Side-chain changes in a minibinder for a DUF4265 domain protein

The starting design is a helical minibinder of 94 residues, modelled against a DUF4265 domain-containing protein from Flavobacteriales. Its first helix lies across several target loops, its second runs beside the target's C-terminal tail, and its fourth adds contacts at the edge.

Target sequence: MNKADTLKKYIETESFEELSALNSQLIFWVDWREEDDAIVEYCEKCINTGTLNAEMGYSGDELLLTIKYKDQVFTEKVMDRDPTLIFLNRVLQPDYEIRFCKGSDGSDTLAFLPLSKAEWLELENIHGKEKLDDLFEVINQDTQMFSKEWDFE

Starting design: SRRERRNKRLANFMKYAAMEALKVAEKEGKSEDKVEFVKSLGRNVQAYQRYGGPDEFLEFLAEELKEFLEEEVEEYGDEQLIRFLERLKEIEEE

Modelled complex:
């Protein structure tokens, strides 16, 4: 069963139960307990490139995340969760794009869907771009995921 | 540092727990004083998440949230609040 077939029921029903039932080799979940290199590992289990890995280490007082992808090495300071997801998504361009599964919004464990650009285009052709944008938020420099502020007024 | 990163992630968890506690407090018609207390707690947690702060302040916020959750769990037995309370206690023991 290809990824589009697997995602169809969630996309059509929009139910959290269907989102949470998706295979960990398709989407990955991040909570408060994971270290940032584990996020990269979970992503690799989904896209299975054979070349994506990460490690963390200190340089002086700074904790750095180093992501290796194909024959390239990228390093950034570990700050919060959102910068790490933005960084990983940037490393994977243009091959893959990670989107935030908005159905997980409002919980302490958030879901992310990494697909190739061809796979995203296929889903958009099947379900429509507006529907996908409602369910899967594009991750860019301004995207708020874990850092999203809630209205306590 | 590892402690600072943990504290920011803890604050993020507490933000979600406070929002759920607020939803329950409003649904059950809690007094204005209790609702405002939870709102203030949530705002302080978000400020900590954004700006950081002393460990003692985060510990104070965690204790206040824990006490509120314990009262709500005793009264309603809400399963999601029970999970948040258990997770909060786990974090405090780390």
């Amino acid at each position: 069963m290809n990824k589009a077939d697997t995602l169809k029921k969630y996309i059509e029903t929009e139910s959290f139960e269907e989102l949470s039932a998706l295979n960990s080799q398709l989407i990955f979940w991040v909570d408060w307990r994971e270290e940032d290199d584990a996020i990269v590992e979970y992503c690799e289990k989904c896209i299975n490139t054979g070349t994506l890995n990460a490690e963390m280490g200190y340089s002086g007082d700074e904790l750095l995340l180093t992501i290796k992808y194909k024959d390239q090495v990228f390093t950034e300071k570990v700050m919060d969760r959102d910068p790490t997801l933005i960084f990983l998504n940037r490393v994977l361009q243009p091959d893959y794009e990670i989107r935030f599964c908005k159905g997980s919004d409002g919980s302490d464990t958030l879901a992310f869907l990494p697909l190739s650009k061809a796979e995203w285009l296929e889903l958009e052709n099947i379900h429509g771009k507006e529907k996908l944008d409602d369910l899967f938020e594009v991750i860019n420099q301004d995207t708020q995921m874990f850092s999203k502020e809630w209205d306590f007024e | 540092s590892r402690r600072e990163r943990r504290n920011k992630r803890l604050a993020n968890f507490m933000k979600y727990a406070a929002m759920e506690a607020l939803k329950v407090a409003e649904k059950e018609g809690k007094s204005e004083d209790k609702v405002e207390f939870v709102k203030s707690l949530g705002r302080n947690v978000q400020a900590y998440q954004r700006y950081g702060g002393p460990d003692e302040f985060l510990e104070f916020l965690a204790e206040e949230l824990k006490e509120f959750l314990e009262e709500e769990v005793e009264e309603y037995g809400d399963e999601q609040l029970i999970r948040f309370l258990e997770r909060l206690k786990e974090i405090e023991e780390e």

On helix 1, the binder's R2 and R5 form salt bridges with target E35, while R9 and F13 rest against target W32. Further along, helices 1 and 2 share the tail's aromatic residues, F146, W150 and F152. All structures and binding outcomes here are computer predictions, not measurements. Each variant is built on the best design so far and compared with it, and every change names a binder residue.

Q46R/R50K/E90N is predicted to weaken binding greatly. On helix 2, Q46 lies along target E149, W150 and F152 and hydrogen-bonds to the W150 backbone, while R50 pairs with target E149. E90, on helix 4, has no steady partner. The variant cannot be placed reliably, so its contacts are unknown. A disturbed hold on the tail is plausible, but no single change can be blamed.

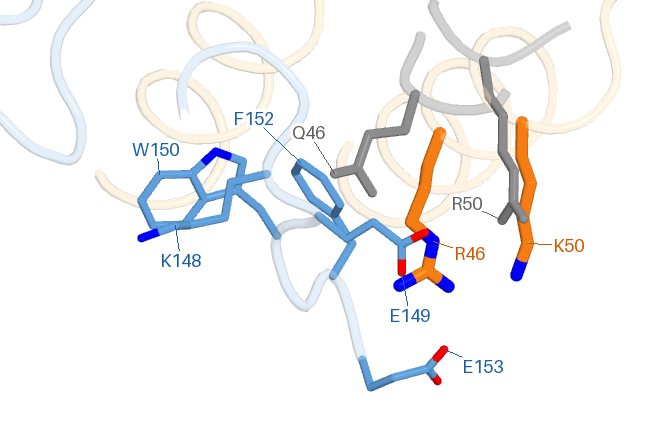
Q46R and R50K beside target E149, W150 and F152, with old side chains in gray, new ones in orange and target residues in blue. The close-ups each come from a single predicted structure, whose polar contacts are dashed; the discussion ignores those that don't recur across predictions.

K15L is also predicted to weaken binding sharply. The helix 1 lysine hydrogen-bonds to the backbone of target F146 and K148 and lies against W150 and F152. With leucine, no dependable pose emerges. Leucine keeps a greasy surface but has no side-chain donor, which suggests that those backbone bonds matter.

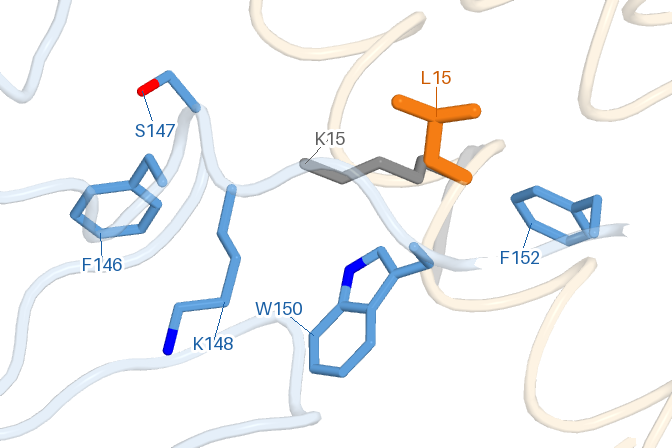
K15L, laid onto the earlier pose, near target F146, K148, W150 and F152.

With M19T, binding is predicted to weaken. The methionine, a turn further along helix 1, reaches target W150 and F152, whereas the variant's placement is uncertain. Threonine is short and branched, and probably covers these rings poorly.

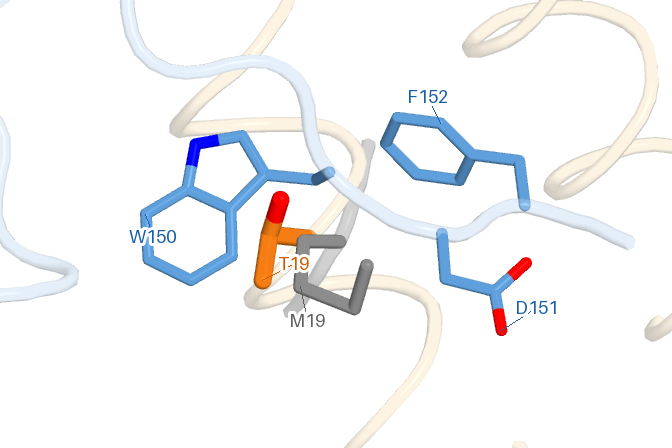
M19T beside target W150, D151 and F152.

K8R leaves predicted binding about the same. Lysine and arginine both merely graze target D80 from helix 1, as might be expected of a swap that keeps the charge. New contacts elsewhere, binder R6 with target W32 and binder E90 with target R33, bring no net benefit.

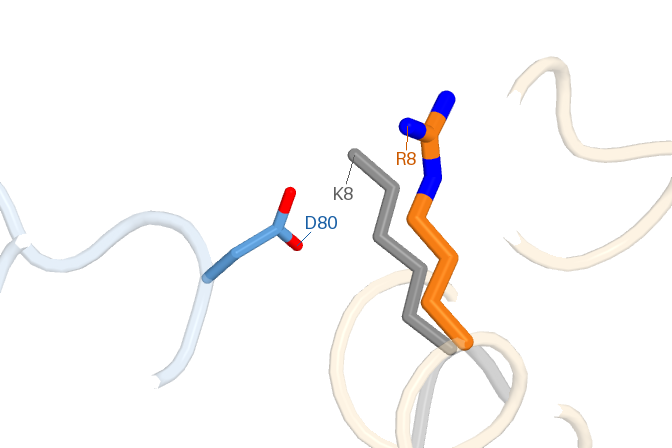
K8R near target D80.

K8I likewise makes little difference to predicted binding. Isoleucine settles against target M79 and D80, and binder N12 gains a hydrogen bond to D80, but other contacts lapse, including the packing of binder R9 against target W32. Position 8 seems tolerant of both charged and nonpolar residues.

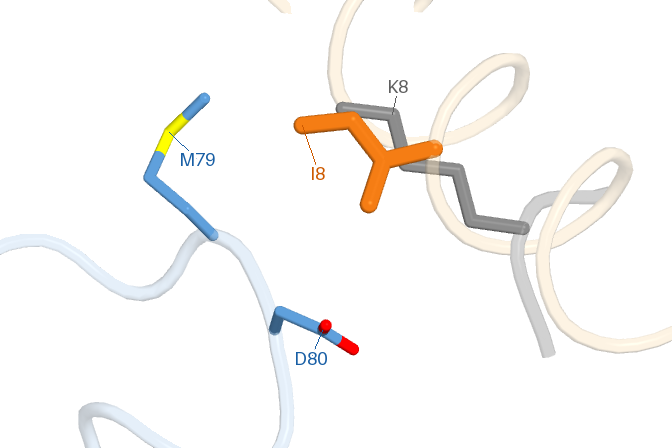
K8I beside target M79 and D80.

A large weakening of binding is predicted for N12V/F13Y/Q46F. Beforehand, N12 touches target F146, F13 meets target W32 and D108, and Q46 bonds to the tail's backbone. No credible pose remains. Valine and phenylalanine remove polar groups while tyrosine adds one, and their effects cannot be separated.

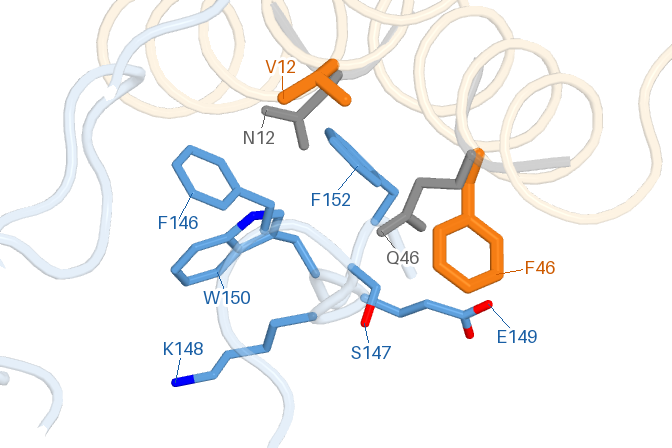
Q46F and N12V, laid onto the earlier pose, along target F146 to F152.

K15M/Y16I/Q46W is predicted to weaken binding severely. It removes the side chains at 15 and 46 that bond to the tail's backbone, along with a tyrosine spanning target G106, S107, D108 and W150. The new arrangement is unresolved. Losing the lysine fits the K15L result, though the other changes may contribute.

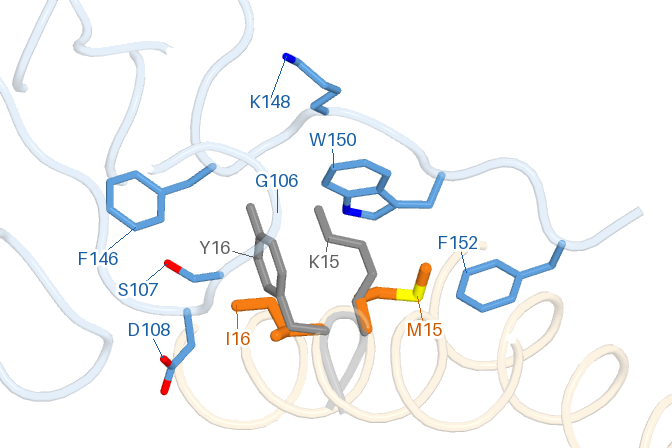
Y16I and K15M, laid onto the earlier pose, near target G106, S107, F146 and W150.

Q49L has no clear effect on predicted binding. The helix 2 glutamine hydrogen-bonds to the backbone of target F146, and leucine finds no lasting partner. Either that bond is dispensable or new contacts, such as binder F84 with target D108, make up for it. The starting design remains the best so far.

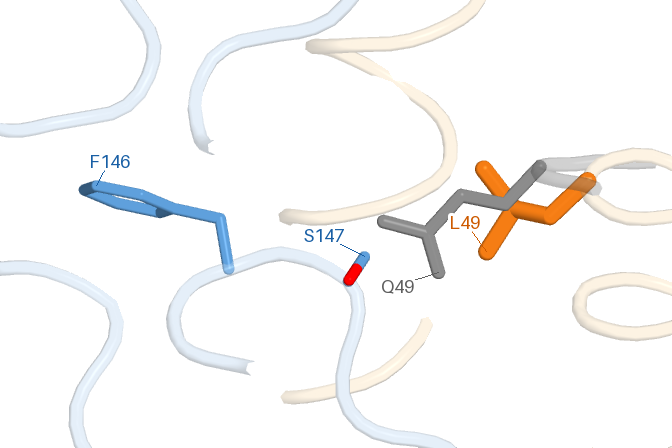
Q49L near target F146 and S147.

M19Y is predicted to strengthen binding. Tyrosine meets the same target residues as methionine, W150 and F152, but its broad, rigid ring probably fits their aromatic surfaces better. This agrees with the poorer showing of the small threonine. Y19 is carried forward.

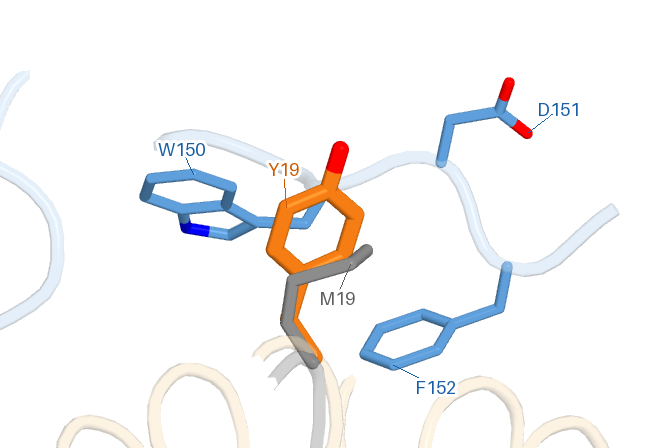
M19Y beside target W150 and F152, with the old binder laid onto the new pose.

For N12E/Y16Q/E20Q, the prediction is that binding strengthens further. In the Y19 design, N12 bonds to the backbone of target S107; E12 instead forms a salt bridge with target R81 and touches F146. Y16 lies on target G106 and S107, while Q16 keeps the G106 contact and hydrogen-bonds to target W150. Position 20, previously unengaged, now bonds to the G106 backbone. Elsewhere, binder R83 pairs with target D108, and binder K8 loses a salt bridge to target D80. Better polar matching along helix 1 is a reasonable explanation, although no change is tested alone. All three are kept.

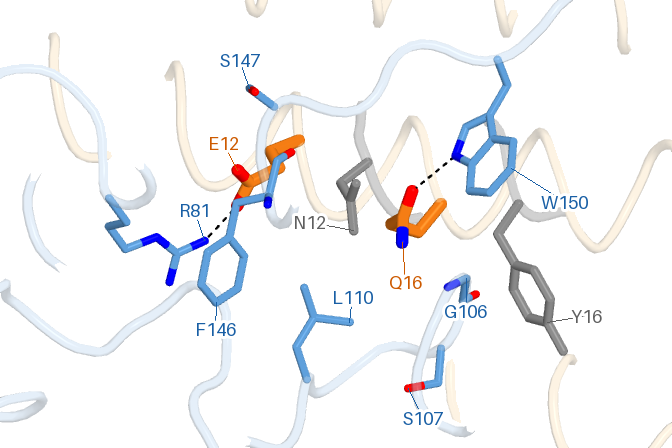
Y16Q and N12E among target R81, G106, S107, F146 and W150.

E12Y/K15L/K39V is predicted to weaken binding considerably. It gives up the salt bridge to target R81, the bonding lysine at 15, and K39 of helix 2, which lies along target F152 and E153 and bonds to the E153 backbone. The variant has no trustworthy pose. K15L was damaging alone, so this says little about the other two changes.

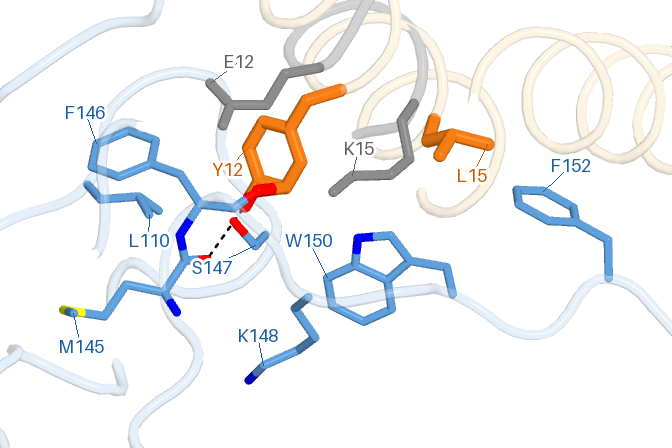
E12Y and K15L near target F146, K148, W150 and F152.

Binding is again predicted to weaken greatly with R9L/E12K/F13T. R9 bonds to the backbone of target W32, lies against W32 and R81, and pairs with E35. Leucine cannot make those polar contacts, lysine at 12 would put a positive charge near target R81, and threonine removes the ring beside W32. With no reliable pose, each remains only a possible cause.

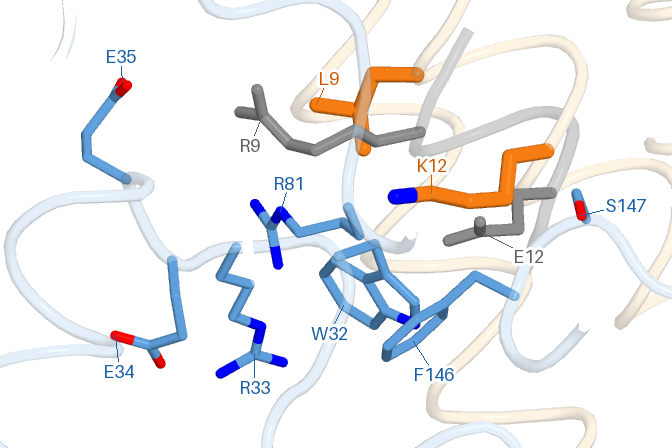
R9L and E12K near target W32, E35, R81 and F146.

Q46N is predicted to weaken binding. Asparagine retains the glutamine's contacts with target E149 and F152 and its bond to the W150 backbone, so the local contacts do not explain the loss. A side chain shorter by one carbon may need the binder to shift. Consistent with that, binder L10 loses touch with target W32, and binder Q20 no longer lies against target G106.

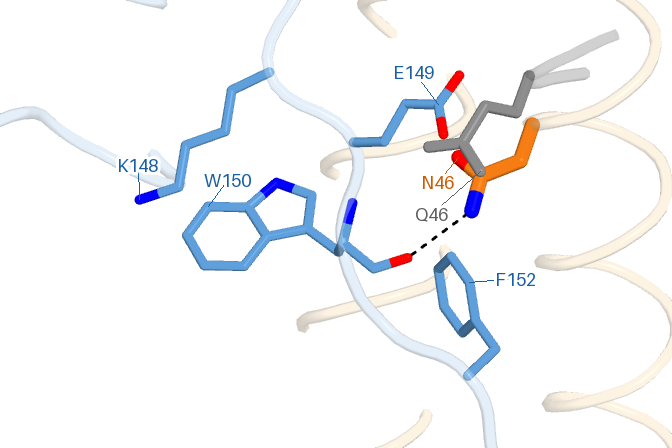
Q46N beside target E149, W150 and F152.

F13R, too, is predicted to weaken binding. Arginine touches target W32 and D108 just as phenylalanine does, and forms no salt bridge with the aspartate. The partners alone give no explanation, but a flat, nonpolar ring may suit the tryptophan better than a flexible, charged chain.

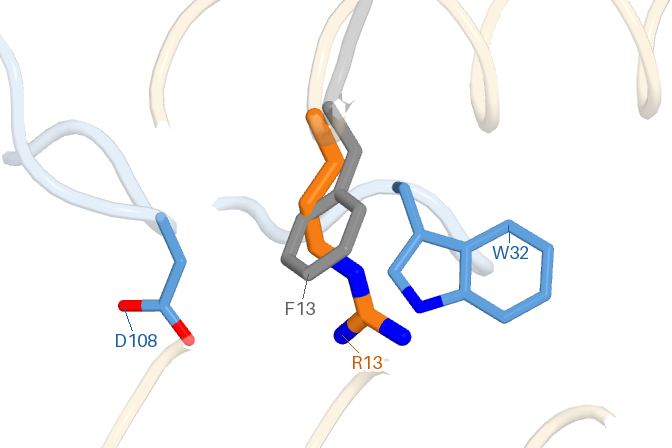
F13R beside target W32 and D108.

The change Y19V is predicted to weaken binding. Valine still reaches target W150 and F152, but binder Q16 and Q20 lose their hydrogen bonds to target W150 and G106, respectively. Together with the threonine result, this suggests that a large residue at 19 both covers the rings and helps its neighbours sit well.

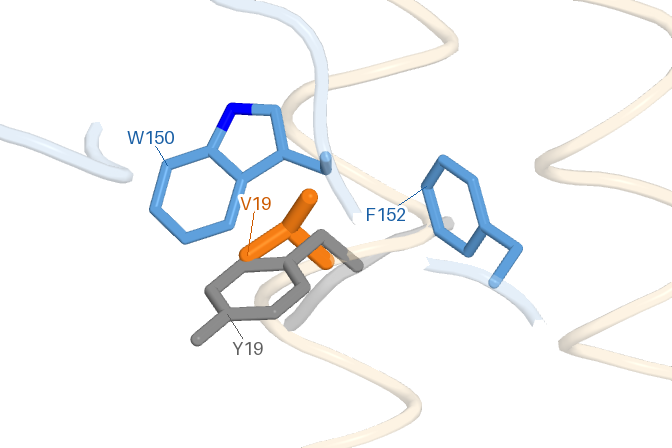
Y19V beside target W150 and F152.

Predicted binding holds roughly steady with R6D. The helix 1 arginine leans on target W32, and aspartate makes no steady contact. Binder R9 trades its bonds to the target's W32 backbone and E35 for the E34 backbone and D36. This acidic loop apparently offers alternative partners. R6 stays in the best design so far.

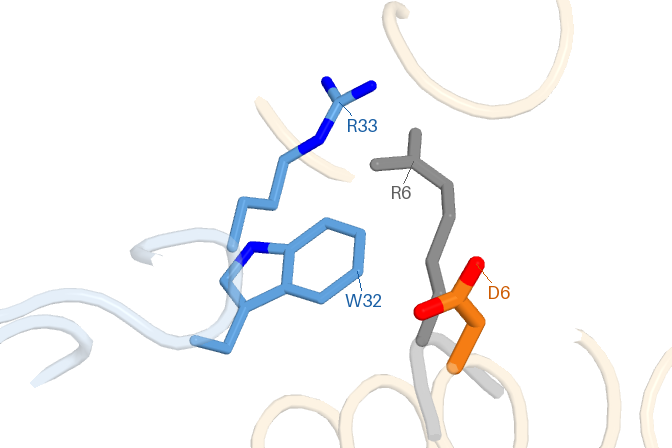
R6D near target W32 and R33.

K34D is predicted to strengthen binding and is retained. Neither residue at this helix 2 position steadily touches the target. Binder R83 gains packing against target D108 and binder K15 loses its contact with target F152, which hardly explains the gain. An indirect effect on the binder's helices or overall charge is possible.

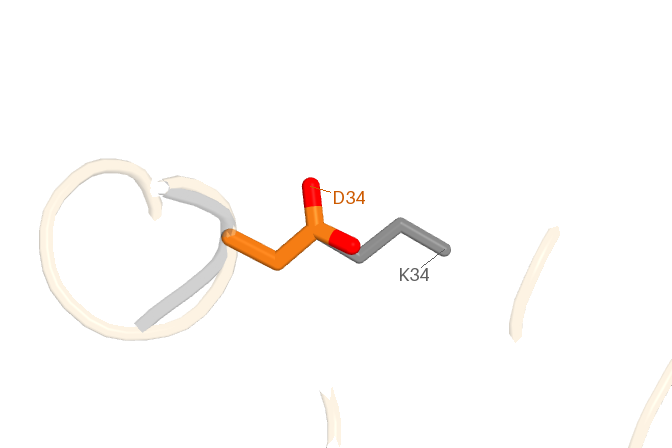
K34D, with no target residue close enough to be drawn.

The best design overall carries N12E/Y16Q/M19Y/E20Q/K34D. It has a confidently modelled interface and is predicted to bind much more strongly than the start.

Final design: SRRERRNKRLAEFMKQAAYQALKVAEKEGKSEDDVEFVKSLGRNVQAYQRYGGPDEFLEFLAEELKEFLEEEVEEYGDEQLIRFLERLKEIEEE

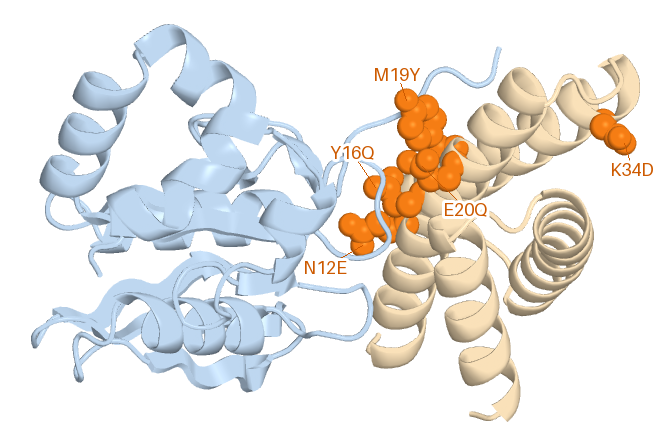
The whole final complex, with the target in pale blue, the binder in pale orange and the side chains that differ from the start as orange spheres.

The predictions favor a binder that holds the target's tail by both its rings and its backbone. That means an aromatic residue at binder position 19 against target W150 and F152, lysine at 15 to donate backbone hydrogen bonds, and the full reach of glutamine at 46. Beside target W32, they favor phenylalanine over arginine at 13. Binder E12, Q16 and Q20 are favored as a set, facing target R81, W150 and G106, and D34 helps for unclear reasons.

The binder's R9, K39 and R50 make polar contacts that seem worth preserving, though none was changed alone. Positions 6, 8 and 49 tolerate the substitutions tried. The predictions argue against small branched residues at 19, a shorter amide at 46 and, above all, a purely nonpolar side chain in place of K15.